A glutamate sits at the end of a strand in the bacterial addiction module toxin RelE, just before a short loop leads into a helix. Around it, strands and helices present a mix of charged and hydrophobic side chains, and this is the site our nanobody addresses. The structures and binding changes here all come from computation, and none has been observed experimentally.

The target: MKRVWGIQESDFFEKKFSRFRKKNKGIDQLLLDNLDTYFNTLKSGSLPINIKAGFIHSEPNGIKAIDQKGRKGEGMGTPKEARLYIFPDTETFILHLITVGDKNSQTPDIKDCISFVTDLQKNKGV

The starting nanobody: QVQLQESGGGLVQAGGSLRLSCAASGTNFSLRALGWYRQAPGKERELVAGISIGGRTKYADSVKGRFTISRDNAKNTVYLQMNSLKPEDTAVYYCAVSVGGGWRSASDYDYWGQGTQVTVSS

In silico complex, binder last:
């Protein structure tokens, strides 16, 4: 049976992204365009470990971060090192959108992502 | 250039059904939140239904159980199935797209359609 990848945002993603957009107009679209590229590659059958691009960063626990590299306007008035954090769960075939941030928030963002993935794995036993 | 076009509106008797469609050009609905809003004469525009990036839905209390929002990303289209229509549902219906994925309020939506009139007679 072929599995089809779905997508699901975390309970707090839209609030975080809404705040991010207010400070980072234009960058928000670039992040989502790169995410769209990633998701389409995932849906074509590529394993997450095999998906490589300059806009993808690997983090602990299978977490990935998407930035704006390779898009028109990436350097123009930009926040430094904006990151959209995702988790491609190969057990459920769900791409989770976890949170978004910049350079100043990377450490707490990654901690939040690790907690999210850990909690997700605990709930699979229900 | 993003353009949204609603269709499927019209005149229908109370108790009837309509299906609204909204097609987009200049953007795609993948990784976007989508919504339907309506505005009756003399009233503020109000949320009817929204659908998140991941397919979570929300509805105005006045339409729960009667209206269903859905999306077909391959066709770049969002739908509103409207059943058991009442005269109170008479309004211009607008589709809307949120680029950033927020879908809680009208201010989250970046692009709006021109609207389609729905008129429900008794």
């Amino acid at each position: 049976m072929k599995r089809v990848w779905g997508i699901q945002e975390s309970d707090f993603f839209e609030k975080k992204f809404s705040r991010f957009r207010k400070k980072n107009k234009g960058i928000d679209q670039l992040l989502l365009d790169n995410l769209d590229t990633y998701f389409n590659t995932l849906k074509s059958g590529s394993l997450p470990i095999n998906i490589k691009a300059g806009f993808i960063h690997s983090e602990p626990n299978g977490i990935k971060a998407i930035d704006q590299k390779g898009r028109k306007g990436e350097g123009m008035g930009t926040p430094k090192e904006a990151r959209l954090y995702i988790f491609p769960d190969t057990e459920t075939f769900i791409l989770h959108l976890i949170t978004v941030g910049d350079k100043n928030s990377q450490t707490p963002d990654i901690k939040d992502c690790i907690s999210f993935v850990t909690d997700l794995q605990k709930n699979k036993g229900v | 250039q993003v353009q949204l076009q609603e269709s499927g509106g019209g005149l229908v008797q109370a108790g009837g059904s309509l299906r609204l469609s909204c097609a987009a050009s200049g953007t795609n609905f993948s990784l976007r939140a989508l919504g339907w809003y309506r505005q009756a004469p003399g009233k503020e525009r109000e949320l009817v239904a929204g659908i998140s990036i991941g397919g979570r839905t929300k509805y105005a209390d006045s339409v729960k159980g009667r209206f269903t929002i859905s999306r077909d990303n391959a066709k770049n289209t969002v739908y509103l199935q409207m059943n058991s229509l009442k005269p109170e549902d008479t309004a211009v219906y607008y589709c809307a797209v949120s680029v950033g994925g927020g879908w809680r309020s009208a201010s989250d939506y970046d692009y709006w359609g021109q609207g389609t009139q729905v008129t429900v007679s008794s």

Numbering is sequential along each chain and follows no antibody scheme. That glutamate is the target's Glu9, and in the starting model the binder's CDR2 hydrogen-bonds to it through Ser52 and the backbone of Gly54. CDR1 lies against the helix carrying the target's Leu35 and Asp36, while CDR3 reaches its Glu14, Arg21 and Gln29. Each candidate is made from, and compared with, the best design so far, which I call the reference.

The model suggests that L31R leaves affinity for the target far lower than before. The binder's Leu31, in CDR1, packs against the target's Leu35 and Asp36, and with arginine there the complex cannot be placed reliably. Pairing with Asp36 might look possible, but the likelier consequence is a charge pushed into hydrophobic surroundings. The starting design remains the reference.

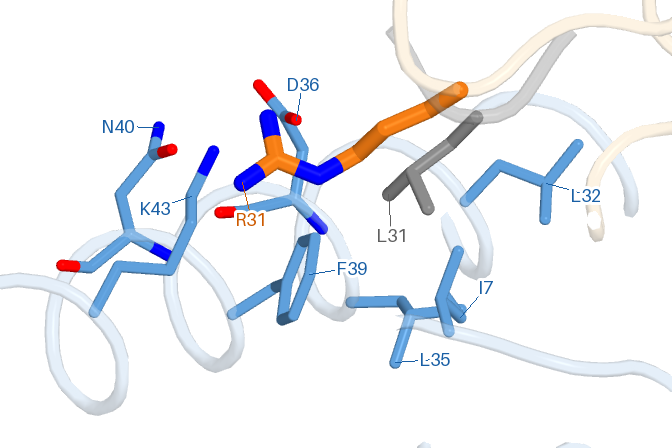
L31R laid onto the earlier pose near the target's Leu35, Asp36 and Phe39, with the old side chain gray, the new one orange and target residues blue. Throughout, dashed lines are the polar contacts of just the one model drawn; the discussion ignores those that don't recur across predictions.

Here is the call for I53V+G54S: predicted binding is sharply down. In the reference, the binder's Ile53 rests on the target's Ile7 and Leu97, beside the backbone bond from Gly54 to Glu9. The candidate has no dependable pose. Valine could shorten the hydrophobic reach and serine could crowd the strand, but the two effects cannot be separated. Neither change is kept.

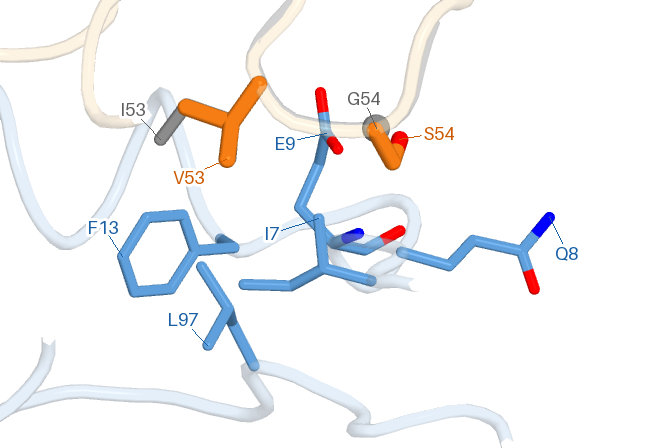
I53V+G54S laid onto the earlier pose, with the target's Ile7, Glu9 and Leu97.

For I53Y, the model expects binding to fall steeply. It finds no convincing arrangement, so I can only infer that a long ring with a polar tip fits poorly where the binder's compact isoleucine meets the target's Ile7 and Leu97. Ile53 stays.

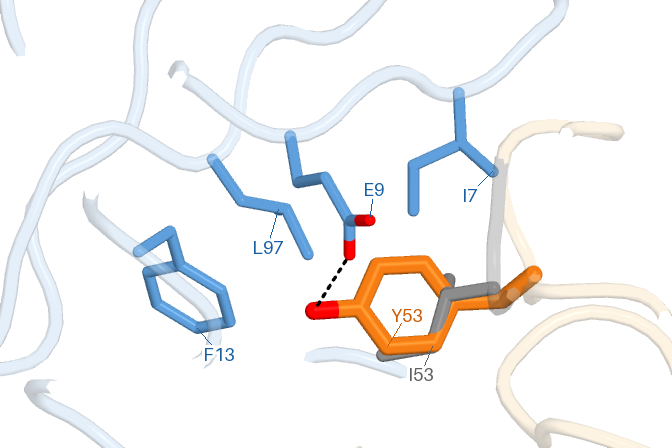
I53Y beside the target's Ile7, Phe13 and Leu97.

With G54H, the binder's predicted hold on the target is much looser, and the docking becomes uncertain. The binder's Gly54 bonds to the target's Glu9 through its main chain, which calls for a close approach. A side chain may obstruct that approach, or disfavor a loop conformation that glycine adopts easily. The reference is unchanged.

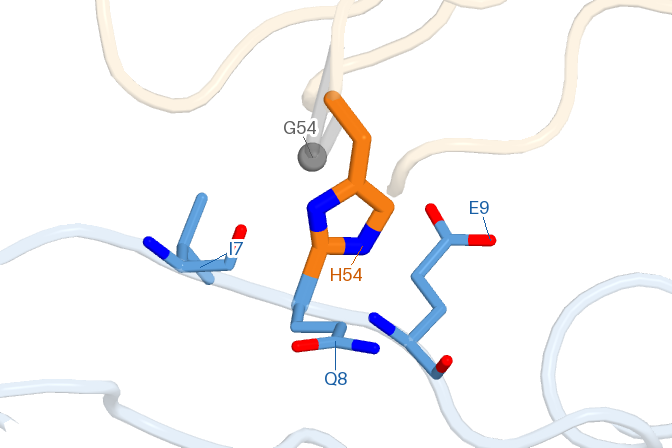
G54H next to the target's Ile7, Gln8 and Glu9.

The computed binding verdict on L31F+L34F is an improvement. The binder's Phe31 keeps the leucine's contacts with the target's Leu35 and Asp36 and adds Ile7, Phe39 and Leu97, spanning helix and sheet. The binder's residue 34 has no consistent target contact either way, and its Val99 leaves the target's Gln29. The ring filling a hydrophobic hollow is the natural reading, though Phe34 could contribute from within the nanobody. Both changes enter the reference.

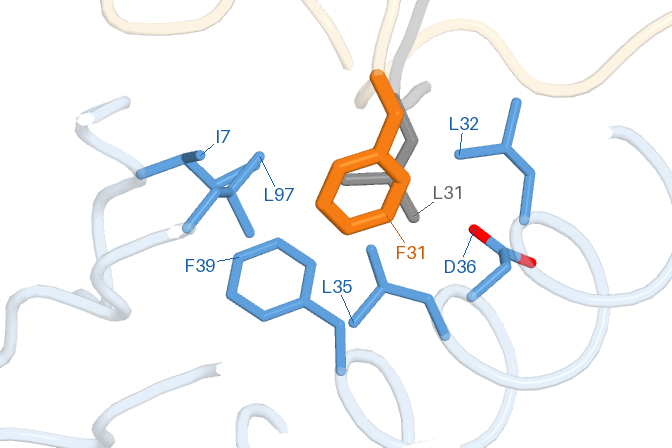
L31F among the target's Ile7, Leu35, Asp36, Phe39 and Leu97.

The model suggests that R104Y leaves affinity far below the reference. The binder's Arg104, in CDR3, forms a salt bridge with the target's Glu14 and lies against Lys15, whereas tyrosine only grazes Glu14. The binder's Ile53 also loses the target's Leu97. A neutral ring apparently cannot replace the charge pair, and Arg104 is retained.

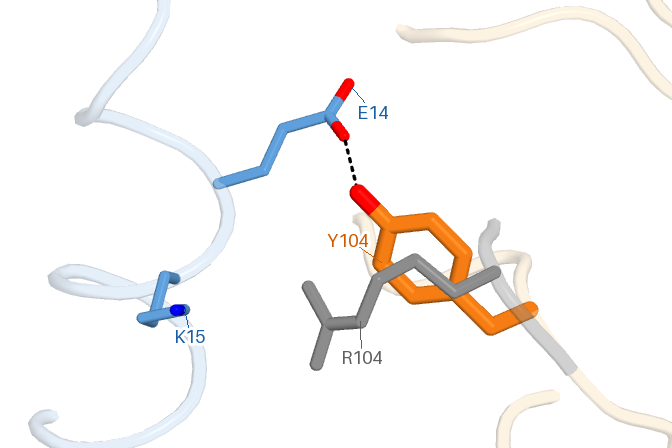
R104Y with the target's Glu14 and Lys15.

The call for G54Y+G100D is that predicted binding is heavily down. The binder's Gly54 holds the target's Glu9, while Gly100 in CDR3 only brushes Glu14, Phe17 and Arg21. With both replaced, no trustworthy pose emerges. Tyrosine may crowd position 54 as histidine seems to, but the aspartate's share is unknown. Both glycines stay.

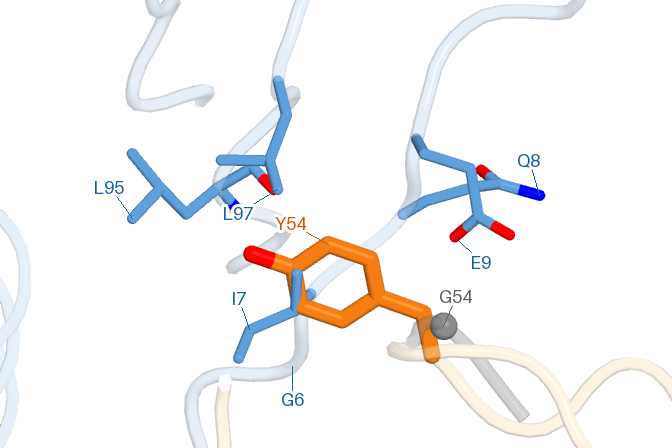
G54Y laid onto the earlier pose, by the target's Ile7, Gln8 and Glu9.

For V99L, the model expects binding to rise. In this reference the binder's Val99, in CDR3, lies against the target's Arg21, and leucine does the same. The differences appear elsewhere: the binder's Asn28 gains a hydrogen bond to the target's Gln29, Phe31 reaches the target's Leu32, and Ile53 trades the target's Ile7 for Phe13. Leucine may let the loops settle better, though its own contact does not explain the gain. Leu99 is carried forward.

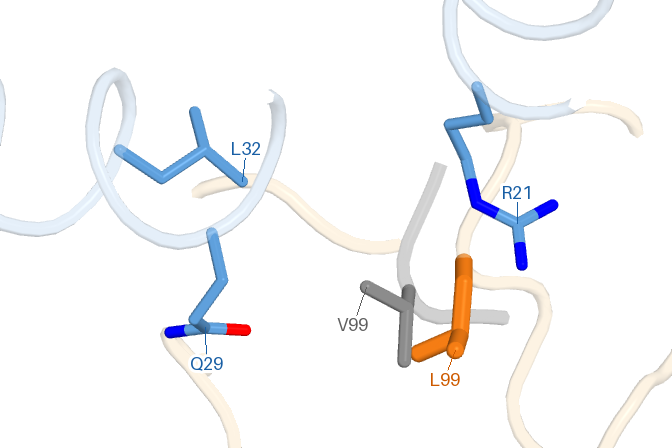
V99L near the target's Arg21, Gln29 and Leu32.

R56S makes the modelled grip on the target much looser. The binder's Arg56, in CDR2, now lies along the target's Glu9 and forms a salt bridge with it, while serine makes no lasting contact. The pose shifts, so that the binder's Arg32 exchanges a hydrogen bond to the target's Gln29 for a salt bridge with Asp33. Its Leu99 and Trp103 gain packing, but Asn28 and Phe31 lose their new contacts. This acidic stretch seems to want a long, positive side chain, and the reference keeps it.

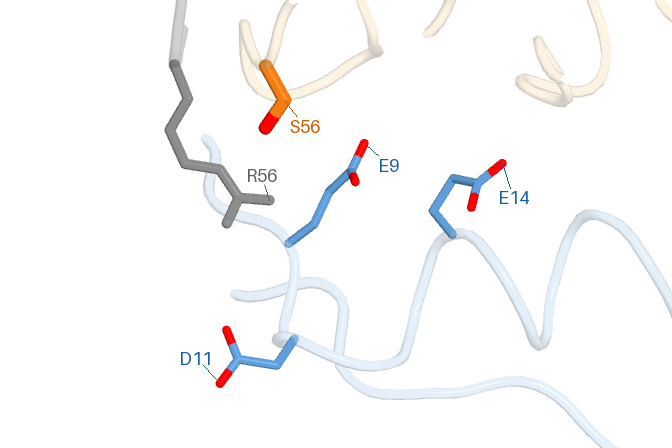
R56S with the target's Glu9, Asp11 and Glu14.

On G54K+R104L, the verdict is that predicted binding is greatly worsened, with no clear placement of the binder. Lysine might seem a good partner for the target's Glu9, but it displaces the glycine whose backbone bonds there. Leucine, meanwhile, cannot form the binder's salt bridge to Glu14. Either could account for the loss, and both are dropped.

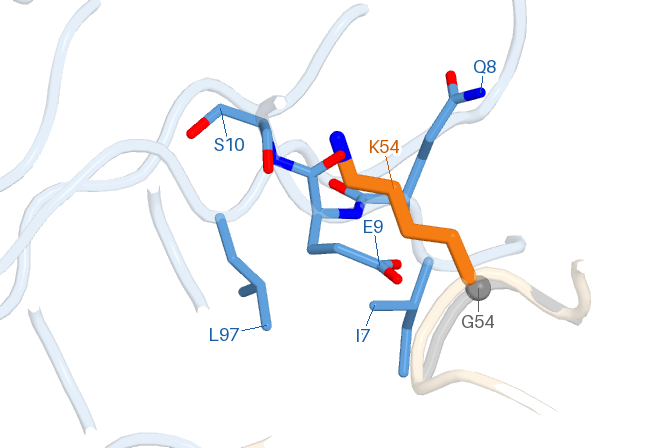
G54K laid onto the earlier pose, near the target's Gln8, Glu9 and Ser10.

The model suggests that G54E+R56N leaves affinity much lower than before, and it cannot settle on a pose. Both binder positions contact the target's Glu9 in the reference. The pair removes a positive charge and adds a negative one beside that carboxylate, so repulsion may compound any crowding. The reference stands.

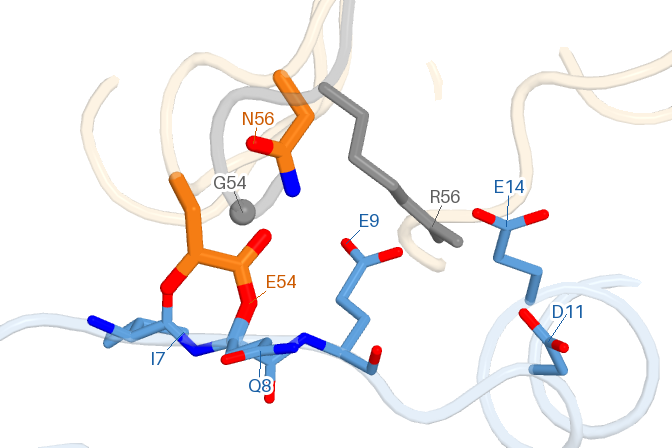
G54E+R56N facing the target's Glu9, Asp11 and Glu14.

For R56S+L99I, the call is a large drop in predicted binding. In a shifted pose, the binder's Ser56 hydrogen-bonds to the target's Glu9 in place of the salt bridge, and Ile99 lies on Gln29 instead of Arg21. The binder's Arg32, Ile53 and Trp103 gain contacts, while Asn28 and Arg32 lose their bonds to the target's Gln29. Since R56S alone is already costly, this says little about isoleucine except that it offers no rescue. Neither change is adopted.

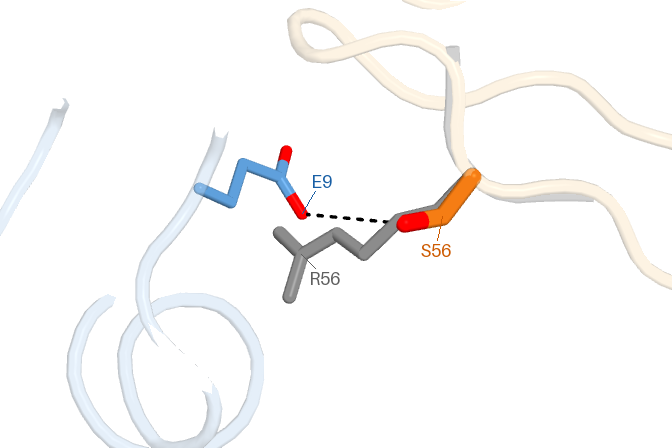
R56S at the target's Glu9, with the old binder laid onto the new pose.

For S52H, the model expects binding to strengthen. The binder's Ser52 offers just a hydrogen bond to the target's Glu9. Histidine keeps that bond and also packs against Glu9, Phe13 and Glu14, probably filling space that serine leaves empty. As the pose shifts, the binder's Arg56 bonds to the target's Asp11 backbone, Arg32 pairs with Asp33, and Ile53 reaches the target's Leu32. The hydrogen bonds to the target's Gln29 go, as does the contact between the binder's Leu99 and the target's Arg21. His52 joins the reference.

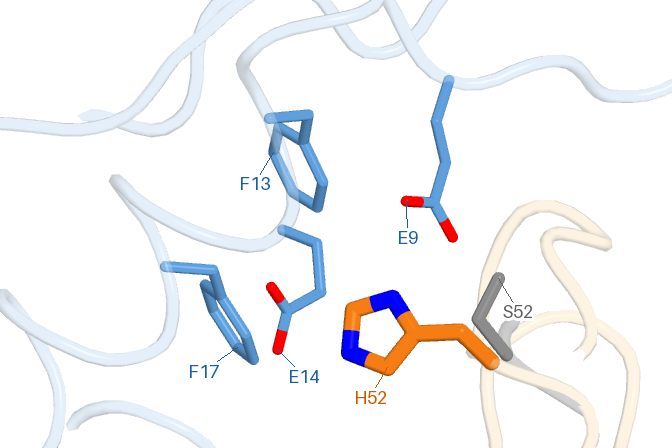
S52H among the target's Glu9, Phe13, Glu14 and Phe17, with the old binder laid onto the new pose.

With R56H, the predicted hold is far looser and the pose is left unresolved. In the current reference, the binder's Arg56 reaches the target's Asp11 backbone and rests against Glu14. Histidine is shorter and mostly neutral, so it presumably supplies neither the reach nor the charge. Arg56 remains.

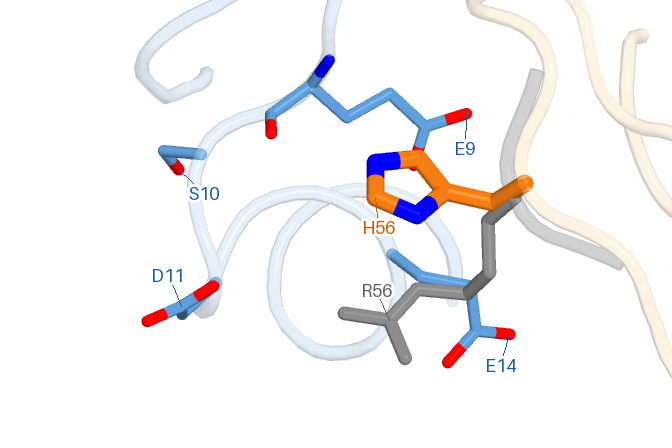
R56H laid onto the earlier pose, near the target's Glu9, Asp11 and Glu14.

The computed verdict on S30D+F31L is much worse binding, without a credible docked structure. The binder's Ser30 touches the target's Phe39, and Phe31 fills the neighboring hollow. Returning to leucine probably gives up packing, while aspartate brings a charge close to the target's Phe39 and Asp36. The starting design docks with leucine, so the aspartate may well share the blame. Both are discarded.

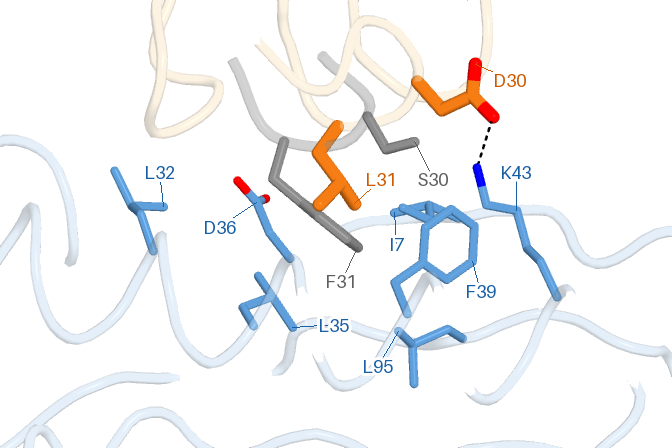
S30D+F31L by the target's Leu35, Asp36, Phe39 and Lys43.

The model suggests that L99Y+G100D leaves affinity far below the reference. The binder's Leu99 now rests on the target's Gln29, and tyrosine finds no regular partner. Gly100 bonds through its backbone to the target's Arg21, which aspartate hardly reaches despite its opposite charge. The binder also loses the salt bridge from Asp108 to the target's Arg21 and the bond from Arg56 to the Asp11 backbone. One or both larger side chains may unseat CDR3, and the reference is kept.

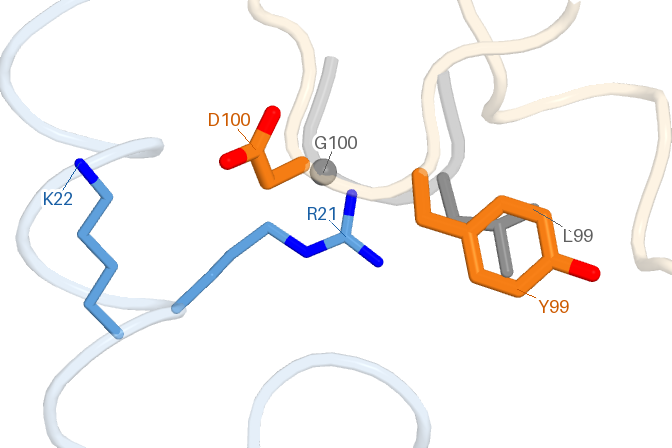
L99Y+G100D near the target's Arg21 and Lys22, with the old binder laid onto the new pose.

The best design overall carries L31F+L34F+S52H+V99L. It is predicted to bind far better than the start, with a confidently modelled interface.

Its sequence: QVQLQESGGGLVQAGGSLRLSCAASGTNFSFRAFGWYRQAPGKERELVAGIHIGGRTKYADSVKGRFTISRDNAKNTVYLQMNSLKPEDTAVYYCAVSLGGGWRSASDYDYWGQGTQVTVSS

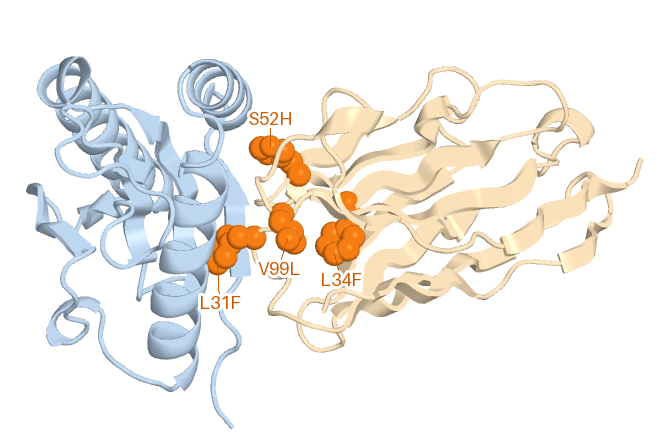
The whole final complex, with the target pale blue, the binder pale orange and the side chains that differ from the start as orange spheres.

The predictions favor a binder that covers this target's hydrophobic patch and matches the charges around it. At binder position 31 they favor an aromatic ring, here accompanied by Phe34, against the target's Ile7, Leu35, Phe39 and Leu97. The binder's Ile53 adds compact aliphatic packing next door. At the target's Glu9, they favor a ring that both bonds and packs at position 52, and glycine at 54 for the backbone contact.

Around these, the models prefer arginines at binder positions 56 and 104, facing the acidic stretch from the target's Glu9 to Glu14, and a medium aliphatic side chain at 99. The binder's Gly100 and Asp108 hold the target's Arg21, Trp103 lies on Glu14, and Arg32 pairs with Asp33, though none of those four is tested alone. What the predictions advise against is a charge at 31, a bulky polar ring at 53, any of the side chains tried at 54, and neutral replacements for Arg56 or Arg104.